A methionine, with its flexible, sulfur-bearing side chain, lay among the strand residues of the binding site on the target, a DUF4352 domain-containing protein from Micromonosporaceae. The designs were 74-residue minibinders. All structures and effects on binding were computed, and none was tested experimentally.

Target sequence: MRRTCLPLLLAVALTPLGGCTDPATPQAASEAAPTETAAPPIAVLWLGQQAAIDLWGNGQASVTVTAAVLSPPAAGRENLVVTVDIRLLKAGKPVTAGPENFIFRDTAQATHPAQVSAQVAAPQLTSTAFTTAGQASHGRVYFDVPTGTANGGHVQLVTGKLVHAMWQIGKQRPTG

Starting binder: MKKLISYNVLKIDDNTYRVFANVLKNGDVSLIVFTVTIDDDDDDDKVREVREIVDGILFRIYIKGGRVYVYVDD

The two are predicted to dock like this:
């Protein structure tokens, strides 16, 4: 099973490990990884954790998703309501962010757009133009999902189809 | 053809990792999510490579020193 080529040849021998064991150091990059991505890693988080997101290349924002609440199910559906907080940390080109940037990917891998309506208590998340560091937006969105598919799914921050961050809903234990 | 835009990996068990990958394929971006299992009973401290085909895309996953690296063949 000689799969793949014999990759790994170029060991990086930069200023080697500083003597600590498991290096928390950033990976010395130029090892034989054949493809370097130009985009930041997808942030994968638990509900309530704050992500510092490279705001589509236009600055940096703090984004947090909290307070997941499920409505009583009706007709095989339920509403997952979450609270979103967005704060611009470092300004770049103006960028608009709001409900259109959130989807929910359920346990069956189906996606559901964020909605705002009178069905959710105020404040509802609004689409906001972010131009100045410290500017913030706060509000709720909801997702209409099949009953039983929310726990284990992810709220995802997107532009178009590109996922920048996600927050796991349900049975995620933070303790190691 | 095919390009890995960005990814992350979540360790979900001692020998199980979930990969999240933004992939551009023929002009379309999609998120591909899959799980790889690494057998820990063979504790060589070598670099290990695992290959997975998901949606017709060949992912290569290298595991070195507890870190996981992902890339996609063209």
């Amino acid at each position: 099973m000689r799969r793949t080529c014999l990759p790994l040849l170029l060991a990086v021998a930069l200023t080697p490990l500083g003597g600590c064991t498991d290096p928390a150091t950033p990976q010395a990059a130029s090892e034989a990884a054949p493809t370097e991505t130009a985009a930041p890693p997808i942030a994968v988080l638990w509900l309530g954790q704050q992500a510092a997101i490279d705001l589509w290349g236009n600055g940096q924002a703090s984004v947090t998703v909290t307070a997941a609440v499920l409505s009583p199910p009706a007709a095989g559906r339920e509403n997952l309501v979450v609270t979103v907080d967005i704060r611009l940390l470092k300004a770049g080109k103006p960028v608009t962010a709001g409900p259109e940037n959130f989807i929910f990917r359920d346990t069956a891998q189906a996606t559901h757009p964020a909605q705002v309506s009178a069905q959710v208590a105020a404040p509802q998340l609004t689409s906001t133009a972010f131009t100045t560091a410290g500017q913030a937006s706060h509000g709720r969105v909801y997702f209409d999902v099949p009953t039983g598919t929310a726990n284990g799914g992810h709220v995802q921050l997107v532009t178009g189809k590109l996922v920048h961050a996600m927050w796991q809903i349900g049975k995620q234990r933070p303790t190691g | 053809m095919k390009k890995l835009i960005s990814y992350n990996v979540l360790k979900i068990d001692d020998n199980t990792y979930r990969v999240f990958a933004n992939v551009l394929k023929n002009g379309d971006v999609s998120l591909i999510v899959f799980t790889v299992t690494i057998d820990d009973d063979d504790d060589d401290d070598k670099v290990r490579e695992v290959r997975e085909i998901v949606d017709g895309i060949l992912f290569r996953i290298y595991i070195k020193g507890g870190r996981v690296y992902v890339y996609v063949d063209d």

At the start, the binder's Phe20 rested against that methionine, Met166. Binder residues Asn22, Val29 and Leu31 covered target Leu162 and Val163, while Tyr7 and Asn8 hydrogen-bonded to the backbone of target Ile42. Each trial edited the best binder so far, called the parent.

The first trial changed Leu31 to Arg and Arg51 to Glu, and predicted binding deteriorated sharply. Leu31, on the third strand, had touched target Val163, whereas Arg51, on the fourth, had no lasting contact. The variant could not be placed reliably. A charge beside nonpolar valine may have been costly, though the edits were not tested separately.

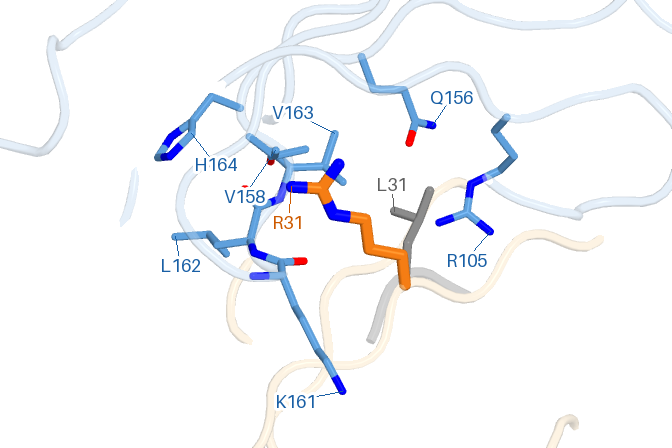
Leu31 to Arg near target Arg105 and Val163, with the old side chain gray, the new one orange and target residues blue. Here and below, any dashes link polar atoms that lie close in one sampled model; the text goes by what most predictions agree on, which may be fewer bonds.

For the variant with Val9 to Ala and Lys64 to Val, predicted affinity improved. These positions, on the first and fifth strands, made no consistent contact with the target before or after. The binder shifted its position, but the contacts did not explain the gain. Both edits were carried forward.

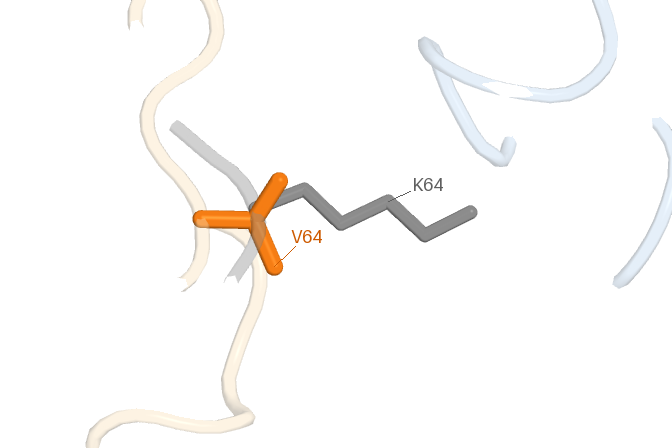
Lys64 to Val, with no target residue close enough to draw.

With Tyr69 to Ser included, the binder was expected to underperform the parent. Neither side chain held a contact from this sixth-strand position, although the binder moved on the target. Any cost was presumably indirect, and the tyrosine stayed.

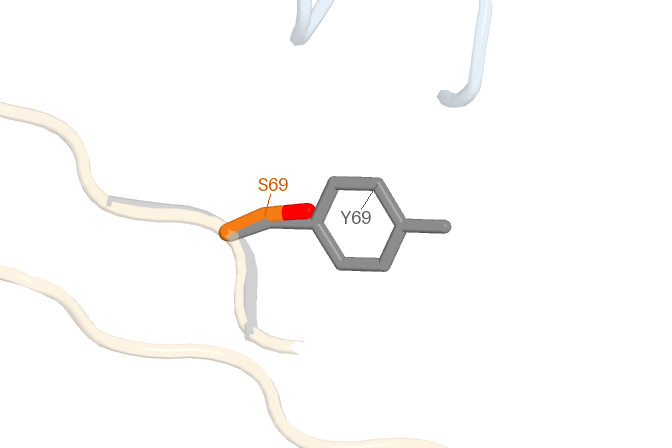
Tyr69 to Ser, with no target residue within drawing range.

Due to Asn22 to Leu and Tyr71 to Val, the modelled interaction was badly undermined. Asn22, on the second strand, had lain against target Ile42 and Leu162 and hydrogen-bonded to the backbone of Val163. Tyr71, on the sixth, had no stable partner in this parent. No convincing complex emerged. Leucine's side chain cannot form that hydrogen bond, which offered a plausible but unisolated cause.

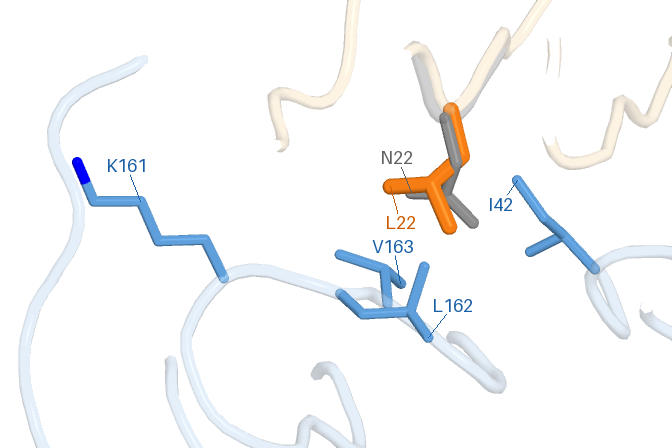
Asn22 to Leu beside target Ile42, Leu162 and Val163.

For this binder, Phe20 to Trp with Asp44 to Thr was predicted to hinder binding severely. Phe20 had reached from the second strand to target Val44 and Met166, while the binder's Asp44 sat in a loop without a regular partner. The variant's placement was uncertain. The larger tryptophan might have crowded this nonpolar patch, but the loop edit could also have mattered.

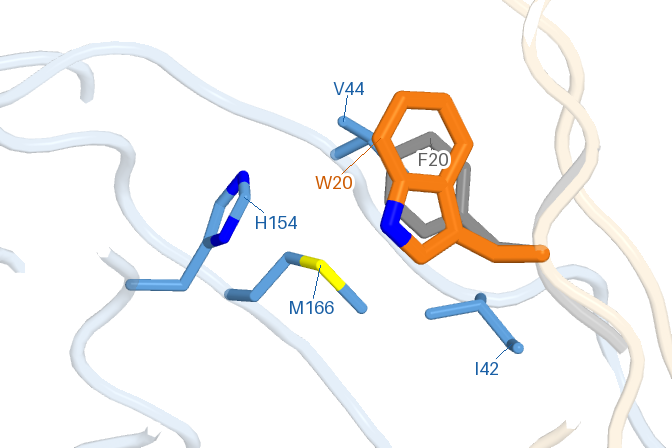
Phe20 to Trp among target Ile42, Val44, His154 and Met166.

After Val29 to Leu and Leu31 to Tyr, computed binding fell steeply. On the third strand, Leu29 kept valine's contacts with target Lys161 and Leu162. Tyr31 kept Val163 and added Arg105, Gln156 and Met166, and the binder shifted. Touching more of the target was therefore no guarantee of a better design. Leucine's shape or tyrosine's hydroxyl may have fitted poorly.

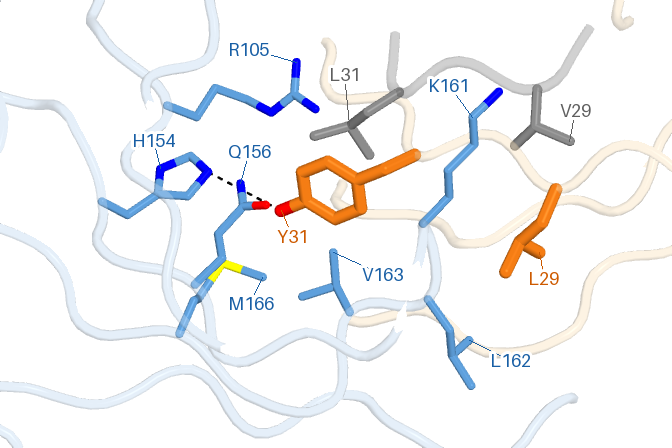
Val29 to Leu and Leu31 to Tyr with target Arg105, Gln156, Lys161, Leu162, Val163 and Met166.

For the Val29 to Lys and Tyr71 to Gln variant, predicted affinity declined heavily. Val29 had leaned on target Lys161 and Leu162, Tyr71 had been unengaged, and the variant found no dependable position. Repulsion between the new lysine and target Lys161 was one possible reason, though the second edit clouded the attribution.

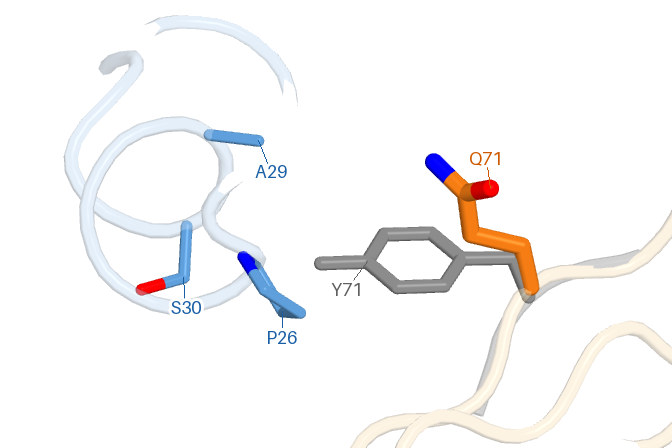
Tyr71 to Gln near target Pro26, Ala29 and Ser30.

Carrying Tyr7 to Ile, the binder was expected to fall far short of the parent. Tyr7, on the first strand, had formed a backbone-to-backbone hydrogen bond with target Ile42, and with isoleucine the complex became ill-defined. Isoleucine offers the same backbone groups, so the contact alone did not explain the loss.

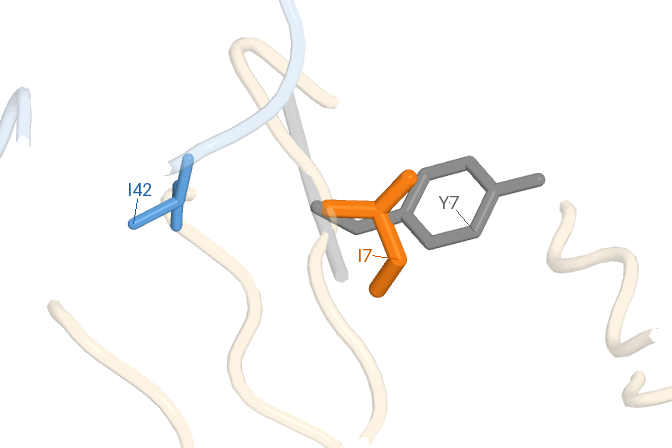
Tyr7 to Ile beside target Ile42.

Due to Val29 to Ile, the modelled interaction was reinforced. The partners remained target Lys161 and Leu162. Isoleucine keeps valine's branch next to the backbone and adds a carbon, which probably filled the space against Leu162 and the hydrocarbon stem of Lys161 more fully. This variant became the parent.

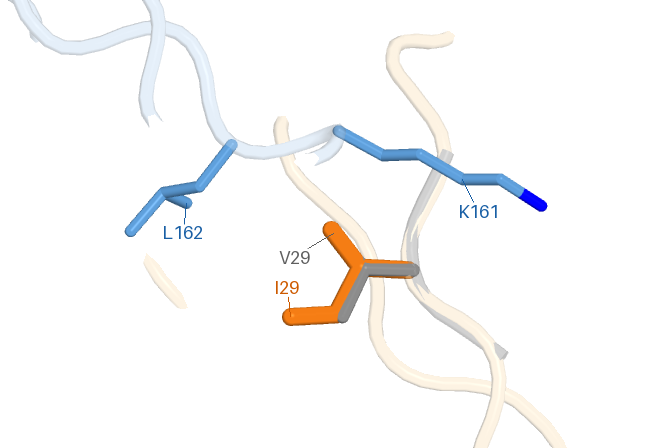
Val29 to Ile against target Lys161 and Leu162.

Changing Ile29 to Thr was predicted to hinder binding greatly. The contacts with target Lys161 and Leu162 vanished, and the binder settled in a different arrangement, with Thr29 only grazing target Trp46 and Gln49. Threonine is shaped like valine but carries a hydroxyl, suggesting that this position needed nonpolar character as well as branching.

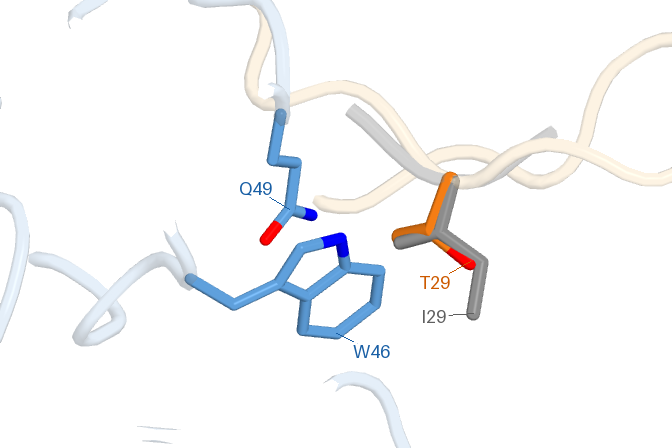
Ile29 to Thr with target Trp46 and Gln49.

Predicted binding after Leu31 to Gln and Tyr69 to Thr deteriorated markedly. In this parent, Leu31 met target Arg105 and Val163, and Tyr69 met Pro34. The variant had no trustworthy placement. A polar amide beside Val163 and the loss of a ring against proline were both possible causes.

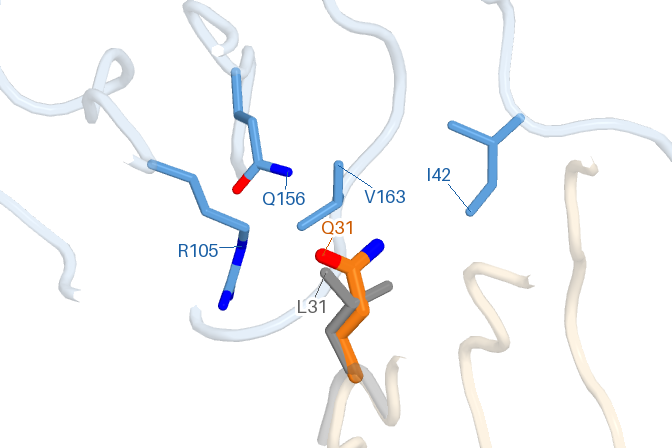
Leu31 to Gln near target Ile42, Arg105, Gln156 and Val163.

For the Ile5 to Thr and Tyr71 to Ser variant, computed affinity dropped sharply. Ile5, on the first strand, had touched target Leu162. Tyr71 had by now come to lie along target Pro34 and Glu36, hydrogen-bonding to the latter's backbone. The variant could not be positioned with confidence. Both replacements removed nonpolar surface, and either might have been responsible.

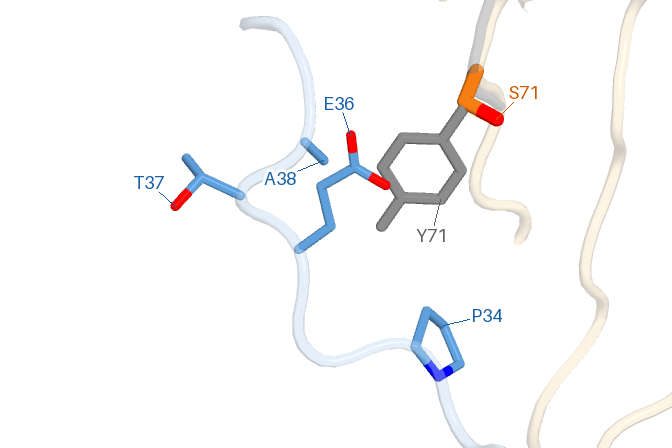
Tyr71 to Ser alongside target Pro34, Glu36, Thr37 and Ala38.

With Leu31 to Phe and Val33 to Glu, the binder was expected to outbind the parent. Phe31 retained target Arg105 and Val163 and also reached Met166. Further along the third strand, Val33 had only brushed target Arg105 and Gln109, whereas Glu33 settled against Gln109. The binder's Asn22 also gained closer contact with target Val163. An aromatic ring suits methionine, and glutamate suits a polar neighbor, but neither edit could be credited alone. Both were kept.

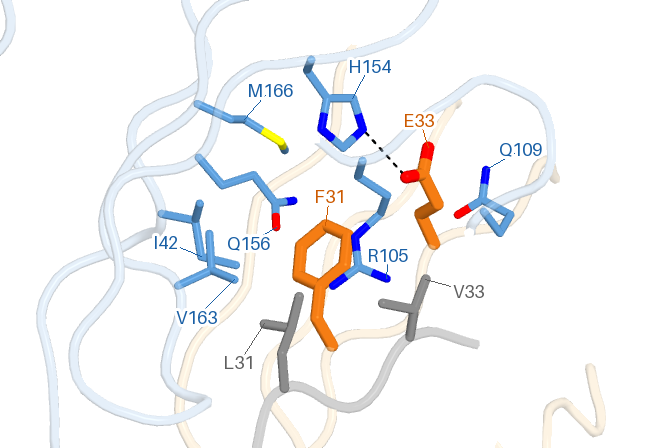
Leu31 to Phe and Val33 to Glu with target Arg105, Gln109, Val163 and Met166.

After Ile57 to Val and Tyr69 to Leu, the modelled interaction was essentially undisturbed. These fifth- and sixth-strand positions had no persistent contacts in either design. Given the earlier serine result, position 69 perhaps preferred some bulk. The parent was retained.

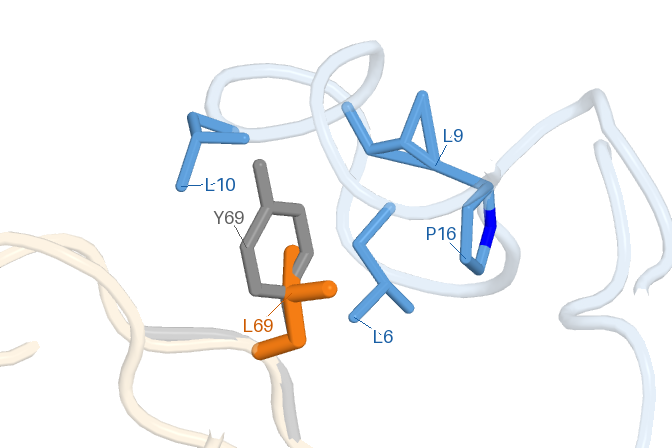
Tyr69 to Leu near target Leu6, Leu9, Leu10 and Pro16.

For this binder, Tyr7 to His was predicted to be roughly binding-neutral. The binder shifted, but the backbone hydrogen bond to target Ile42 survived. Histidine, like tyrosine and unlike isoleucine, has a flat ring and no branch next to the backbone, which may explain why it was tolerated. The edit was not adopted.

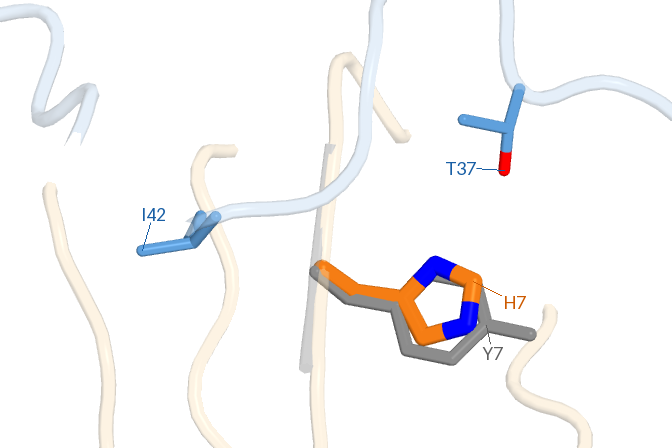
Tyr7 to His near target Thr37 and Ile42.

The best design combined Val9 to Ala, Lys64 to Val, Val29 to Ile, Leu31 to Phe and Val33 to Glu. Its predicted binding was far better than the starting binder's, and its interface was modelled with confidence.

Final binder: MKKLISYNALKIDDNTYRVFANVLKNGDISFIEFTVTIDDDDDDDKVREVREIVDGILFRIYIVGGRVYVYVDD

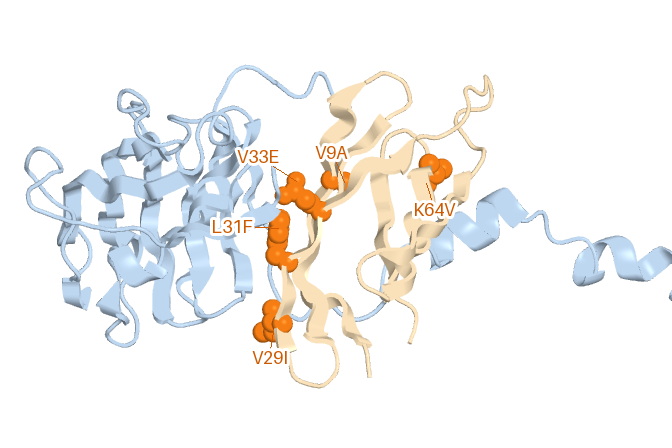
The final complex, with the target pale blue, the binder pale orange and side chains differing from the start as orange spheres.

Overall, the predictions favored a sheet that covered the target's Val44, Leu162, Val163 and Met166 with closely fitting nonpolar side chains. The clearest preference was isoleucine at binder position 29, supported in the final model by Ile5, Leu10, Phe20 and Phe31. Binder Tyr7, Asn8 and Asn22 supplied hydrogen bonds to the backbone of target Ile42 and Val163, with tyrosine or histidine acceptable at position 7. Around this core, binder Asp28 formed a salt bridge with target Lys161, Glu33 met Gln109, and Tyr71 rested on Pro34.

The predictions argued directly against threonine at binder position 29, isoleucine at 7 and serine at 69. Less certainly, because the evidence came from paired edits, they discouraged leucine or lysine at 29, arginine, glutamine or tyrosine at 31, tryptophan at 20, and giving up Ile5, Asn22 or Tyr71.